The target is a protein from Bacteroidota that contains a phosphoribulokinase/uridine kinase domain, and the binder is a nanobody (VHH) of 114 residues. Numbering runs sequentially along each chain shown and follows no antibody scheme.

Target sequence: MEQHVKILALIGGSGSGKSTILNGLRKHFGERAAVLSLDNYYRPKSELPVDEHGETNFDLPQVINDVDLVRDIDTLRAGRPIALDTYTYNRDVMQSEKIIIAPAEWLVVEGLFAMAYPAMEERIDLLGYIDAPAEVRLQRRIERDGMERGYTEDEVRYQWRNHVRPADIAHIEPWKDKANVVVDNTDHWQAGLEALIAKMEDE

Starting nanobody sequence: QVQLVESGGGLVQAGGSLRLSCAASGSISRIYSMGWYRQAPGKQRELVAAIDIDGDTLYADSVKGRFTLSRDNAKNTVYLQMNSLKPEDTAVYYCNVFSGKNYWGQGTQVTVSS

Folding the sequences together gives this model.
Amino acid sequence: MEQHVKILALIGGSGSGKSTILNGLRKHFGERAAVLSLDNYYRPKSELPVDEHGETNFDLPQVINDVDLVRDIDTLRAGRPIALDTYTYNRDVMQSEKIIIAPAEWLVVEGLFAMAYPAMEERIDLLGYIDAPAEVRLQRRIERDGMERGYTEDEVRYQWRNHVRPADIAHIEPWKDKANVVVDNTDHWQAGLEALIAKMEDE
Amino acid sequence: QVQLVESGGGLVQAGGSLRLSCAASGSISRIYSMGWYRQAPGKQRELVAAIDIDGDTLYADSVKGRFTLSRDNAKNTVYLQMNSLKPEDTAVYYCNVFSGKNYWGQGTQVTVSS
């Protein structure tokens, strides 16, 4: 099979700053890169697991429809466009829009759990890991979720302890040592972005 | 090296029709998909219609039912039939071809007057 689309998996724990790096990639590559976010593959909330305290756990690999994700990746890799529902949300309203994603020289697959599926590991050409210390990531979540989503600090710390950190340890952090590029996004992300871009241009 | 030649744009009254064409030529390896993007002033470029190597088509919701994309493989040409045109369809329309890389036409203006 002819393969003209190279695949970057871009992962990192919650609060690591993947969006900053992703925006930098978009600026550099423009139309040479298509982006596929795992956020568009969440299963309906009614199908999601609930923890022992009755709280929905969004931080497990099973919350993602990986069959649809892999199918769409394979379609794009074959040079064919896909139709995809995207969601923009605010606290009161979820809005959706159907878009068409065209194939490009690169496909960036981004999300916490992009490497949690064996089928994904078989398909990637490059793995980028966005890193920041856990305490830094927690502070970022407290600030963002408090201002943007109305969560109290206690609610964010509950989610962190019970959902986010277990998922980090089990499904995300093990990939750091296997990554082709680790981007330190603590304070000076630009050098890491430049290294990732350079690696992509060398492929 | 792929060259794209677009034609068929122009000025039309609302409710009217136009047919855009885009011919691909040059050192053409396999063409996996072709499509049409549009960009209105002050807006981001959006993909409105795409067709793959097997002839399967996809359309953005904003044009579905009004636009029809077809492909002539012998001529490496794609056609966009635009019916029931509305003022909001006014934009520069760009042909795009994916053949390992994306190639772009120069754009053709479509203006729909009310």

The site is built mainly from loops and strands. The target's G79, R80 and P81 lie in a loop that leads into the strand residues I82 and A83. Alongside are K98, I100 and I101, also in a strand, followed by a loop from A102 to E105. E31 and residues near the target's N terminus complete the surface. All structures here are computed, and the effects on binding are estimates drawn from them that no experiment has tested.

## Step 1: R30K

R30K, in the binder's CDR1, is predicted to be beneficial. Neither arginine nor lysine keeps a steady contact with the target, and both are positively charged, so the contacts do not explain the gain. The change is carried forward.

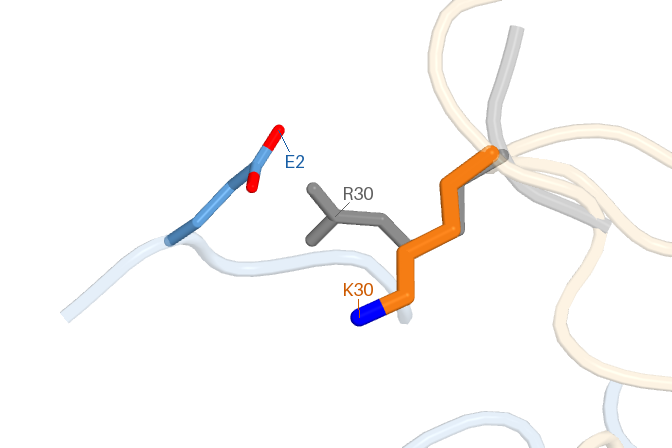
R30K near the target's E2, with the old side chain in gray, the new one in orange and target residues in blue. These views use one predicted model apiece and draw its polar contacts as dashes; the text follows the consensus of the predictions, so the two can differ.

## Step 2: S33T

With S33T, also in CDR1, predicted affinity rises again. Serine donates a hydrogen bond to the backbone of the target's G79. Threonine keeps that bond and also packs against the target's P81 and P103. Its extra methyl group probably supplies nonpolar contact with the proline rings while leaving the hydroxyl in place. T33 joins K30 in the best design so far.

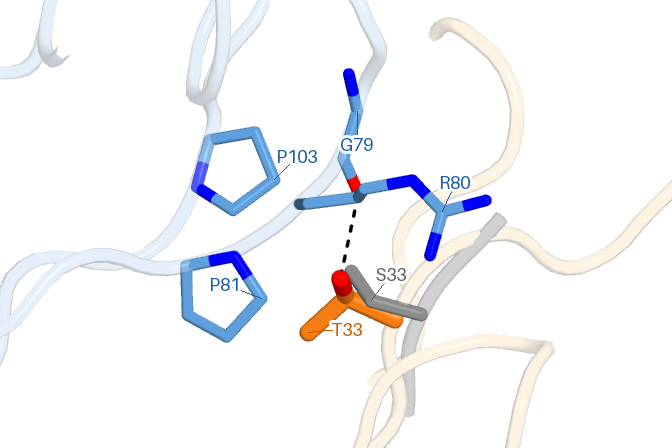
S33T with the target's G79, R80, P81 and P103.

## Step 3: L58F

L58F, in CDR2, is predicted to be strongly deleterious. Phenylalanine lies against the same target residues as leucine: P81, I82, A83 and I100. The losses appear elsewhere, as the binder's Y32 gives up its hydrogen bond to the target's H4 and the binder's L47 loses contact with I101 and A102. The larger, rigid ring may shift how the nanobody sits on the target. Leucine is retained.

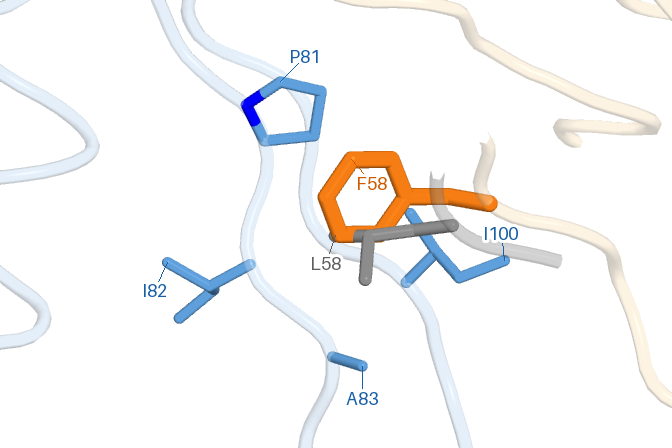
L58F with the target's P81, I82, A83 and I100.

## Step 4: F98L

Predicted affinity falls sharply with F98L, in CDR3. In the best design so far, the binder's F98 rests against the target's H4, G79, P103 and A104, bridging separate loops. The leucine variant cannot be placed reliably on the target, so its contacts are unknown. Hydrophobicity alone seems insufficient here, perhaps because a branched side chain cannot reproduce the broad, flat face of the ring.

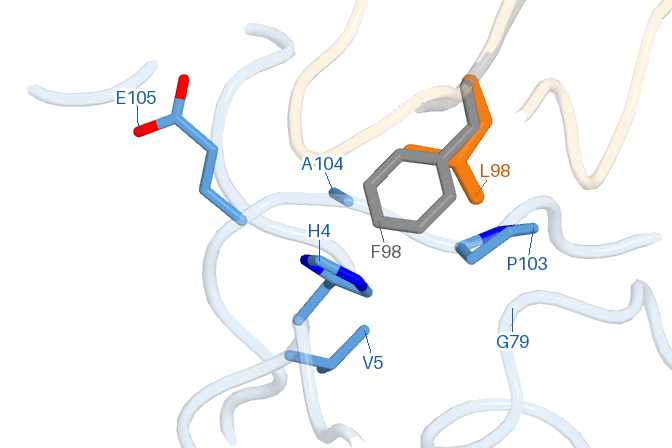
F98L, laid onto the earlier design's pose, with the target's H4, V5, G79, P103, A104 and E105.

## Step 5: F98A

F98A is likewise predicted to be highly deleterious, and it too yields no trustworthy binding arrangement. A methyl group would leave most of the space between the target's H4, G79, P103 and A104 empty. Together with the leucine result, this suggests that the phenyl ring anchors the interface, and F98 stays.

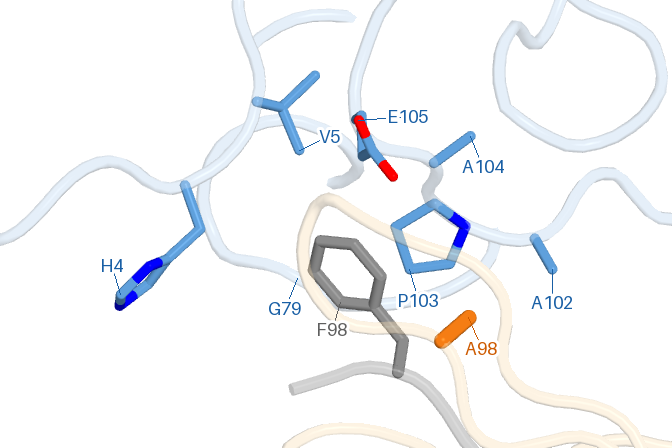
F98A, laid onto the earlier design's pose, with the target's H4, V5, G79 and A102 to E105.

## Step 6: T57A+L58V

The paired CDR2 changes T57A+L58V are predicted to be beneficial. Binder position 57 has no stable target contact as either threonine or alanine. At position 58, valine keeps leucine's packing against the target's P81, A83 and I100 but no longer reaches I82. A compact side chain may sit more easily on this patch, which would agree with the phenylalanine result. Neither change is tested alone, however, so the gain belongs to the pair. Both are carried forward with K30 and T33.

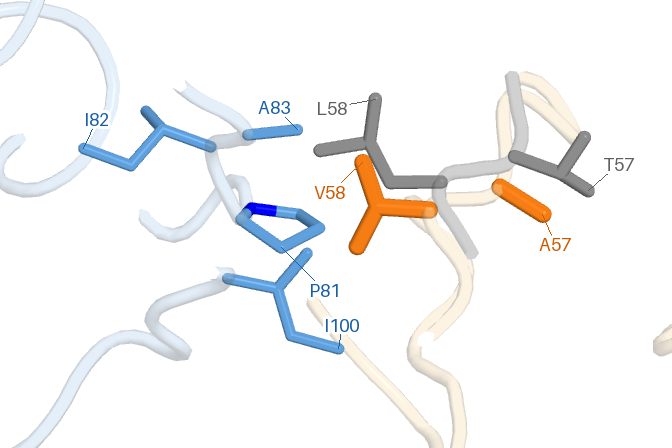
T57A+L58V with the target's P81, I82, A83 and I100.

## Step 7: T33E

T33E, in CDR1, brings a large fall in predicted affinity. Threonine bonds to the target's G79 backbone and fits against P81 and P103, whereas the glutamate variant has no dependable modeled position on the target. Glutamate is longer, and its charged carboxylate cannot donate a hydrogen bond to a backbone carbonyl. Either feature could make it a poor match for a spot bordered by prolines. Threonine is kept.

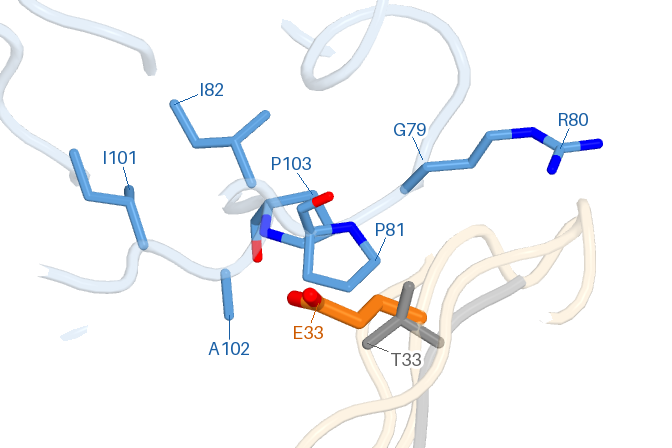
T33E, laid onto the earlier design's pose, with the target's G79 to I82 and I101 to P103.

## Step 8: Y32F+N102Y

Y32F+N102Y, spanning CDR1 and CDR3, is predicted to be strongly deleterious. In the best design so far, the binder's Y32 lies against the target's E2 and G79, and its N102 forms a hydrogen bond to the backbone of P103. The variant removes a hydroxyl from the former and swaps the latter's small amide for a bulky ring. Its placement is too uncertain to show new contacts, and this step alone cannot apportion the loss. Neither change is adopted.

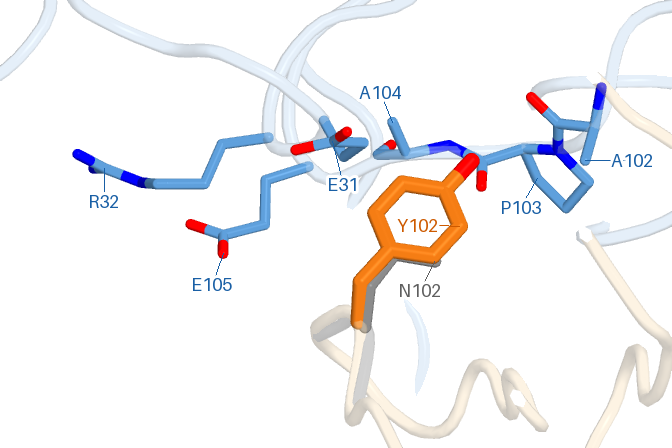
N102Y, laid onto the earlier design's pose, with the target's E31, R32 and A102 to E105.

## Step 9: Y59T

Y59T, in CDR2, is predicted to be neutral. Both side chains only graze the target's I100, so the tyrosine ring probably contributes little to the interface. The binder's neighboring V58 gains contact with the target's I82, without an evident benefit. The best design so far keeps Y59.

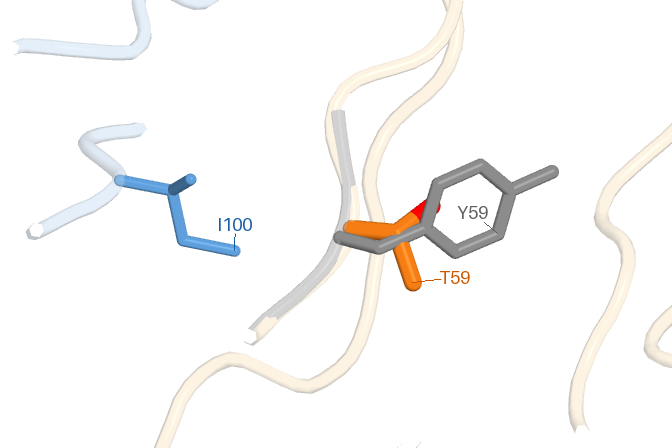
Y59T beside the target's I100.

## Step 10: D56K

Predicted affinity is essentially unchanged by D56K, although it reverses a charge in CDR2. Neither residue engages the target consistently, which is the likely reason that the sign of the charge matters so little. The change is not carried forward.

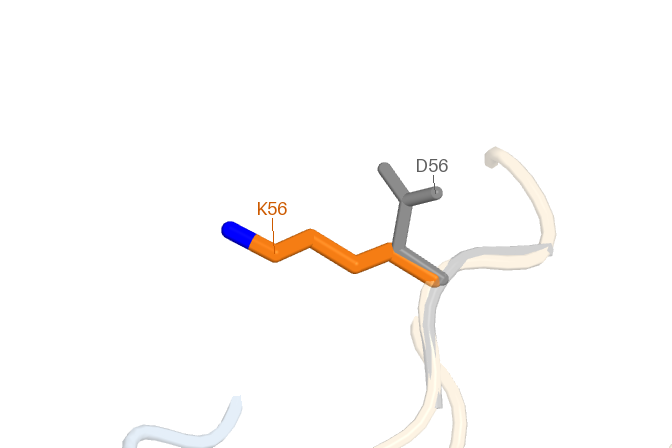
D56K, with no target residue close enough to be drawn.

## Step 11: Y32K

Y32K, in CDR1, is also predicted to be neutral. Lysine preserves tyrosine's contact with the target's G79 and replaces its packing against E2 with a salt bridge. Ion pairs at a protein surface compete with water and restrict flexible side chains, so this one may only compensate for the lost ring. Tyrosine remains.

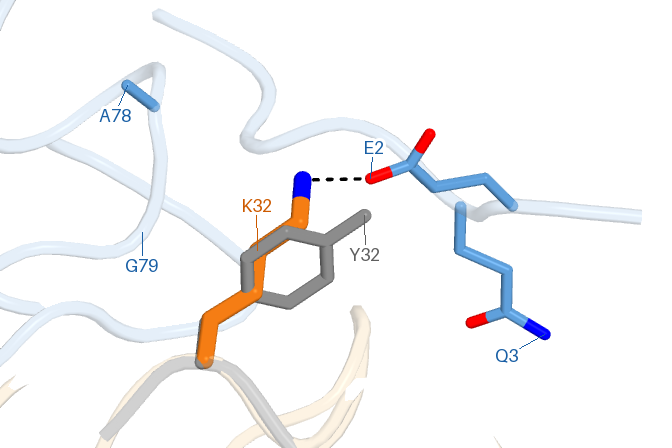
Y32K with the target's E2, Q3, A78 and G79.

## Step 12: N102H

With N102H, in CDR3, predicted affinity stays about level. Histidine maintains asparagine's hydrogen bond to the target's P103 backbone and adds another to the backbone of E31. Elsewhere, the binder's Y37 comes against the target's E31, and its V58 against I82. The position evidently accepts a small polar ring, but the additional contacts bring no clear advantage, and N102 is retained.

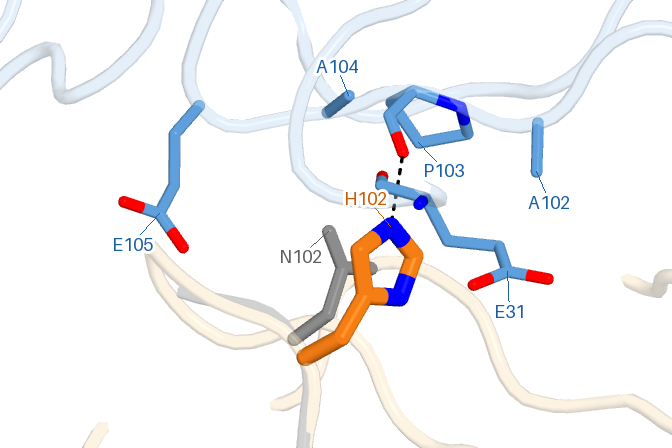
N102H with the target's E31 and A102 to E105.

## Step 13: G100L

Predicted affinity drops steeply with G100L, in CDR3. Glycine makes only marginal contact with the target's H4 and E105, and leucine is similarly marginal against E2 and H4, so the contacts do not account for the loss. Glycine permits backbone angles that other residues disfavor, and it may be needed to shape the loop that carries the binder's F98. It stays in place.

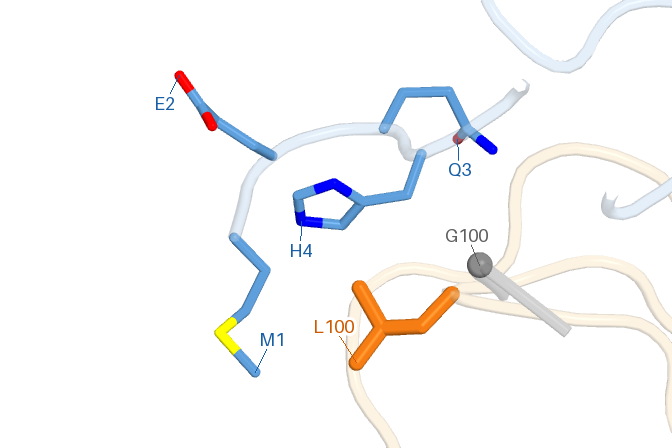
G100L near the target's M1, E2, Q3 and H4.

## Step 14: T33N

T33N, in CDR1, is predicted to be markedly deleterious. Asparagine still packs against the target's P81 and P103 but loses the hydrogen bond to the G79 backbone. The binder gains a salt bridge from D56 to the target's R80 and a hydrogen bond from D61 to the backbone of K98, yet these do not offset the loss. Across serine, threonine, glutamate and asparagine, the pattern suggests a need for a short side chain with a hydroxyl within reach of G79. T33 is kept.

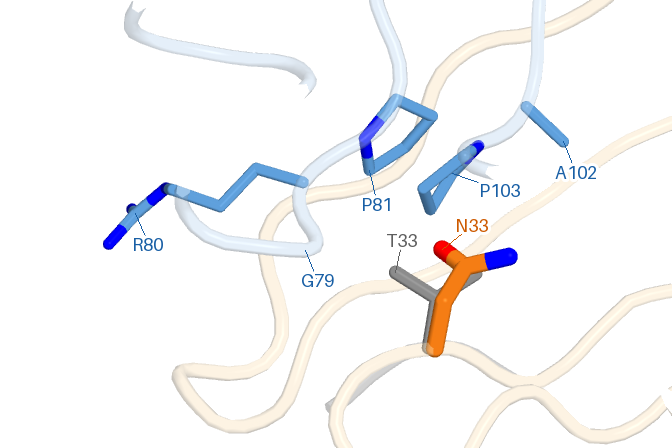
T33N with the target's G79, R80, P81, A102 and P103.

## Step 15: Y32F

On its own, Y32F is predicted to be neutral, and it is not adopted. The CDR1 ring stays against the target's G79 and trades contact with E2 for H4, while the binder's R45 loses a salt bridge to the target's E31. The tyrosine hydroxyl therefore appears dispensable. This points to N102Y, alone or in combination, as the source of the loss in step 8, possibly because tyrosine is too large where asparagine and histidine fit.

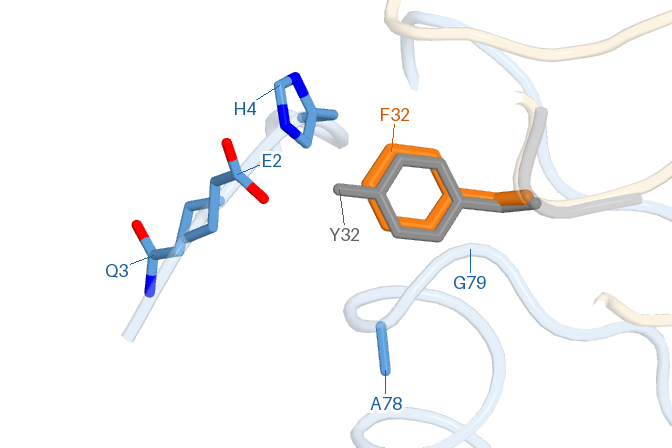
Y32F with the target's E2, Q3, H4, A78 and G79.

## The resulting design and its interface

The best design overall is the one reached in step 6, R30K+S33T+T57A+L58V. Its predicted affinity is far higher than that of the starting nanobody, and its interface is modeled with confidence.

Final nanobody sequence: QVQLVESGGGLVQAGGSLRLSCAASGSISKIYTMGWYRQAPGKQRELVAAIDIDGDAVYADSVKGRFTLSRDNAKNTVYLQMNSLKPEDTAVYYCNVFSGKNYWGQGTQVTVSS

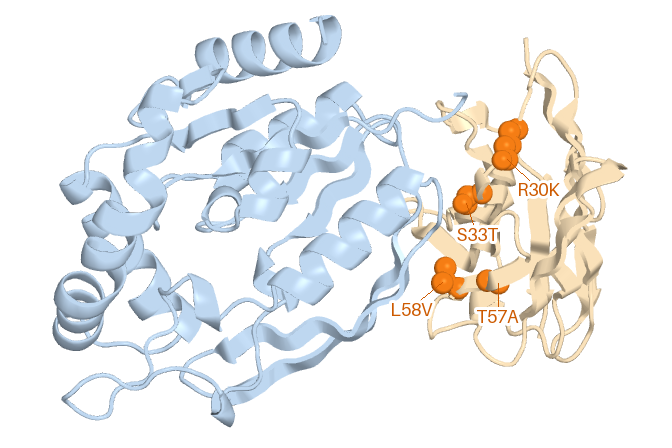
The whole final complex, with the target in pale blue, the binder in pale orange and the side chains that differ from the start as orange spheres.

The predictions favor a binder that fits closely around the target's G79, P81 and P103. They call for phenylalanine at binder position 98 and for threonine at 33, which combines a backbone hydrogen bond with packing against both prolines. Position 58 suits a modest aliphatic side chain against P81, A83 and I100, with valine favored in combination with A57. Position 100 favors glycine over leucine, and 102 takes asparagine or histidine bonded to the P103 backbone. Lysine is preferred to arginine at 30, for no evident structural reason.

The binder's D52 and D54 pair with the target's R80, and its L47 covers I100 to A102, although these binder positions are never varied. Positions 32, 56 and 59 tolerate the replacements tried, and added salt bridges or hydrogen bonds do not in themselves raise predicted affinity. The predictions argue against smaller aliphatic residues at 98, glutamate or asparagine at 33, and added bulk at 58, at 100 and probably, in the case of tyrosine, at 102.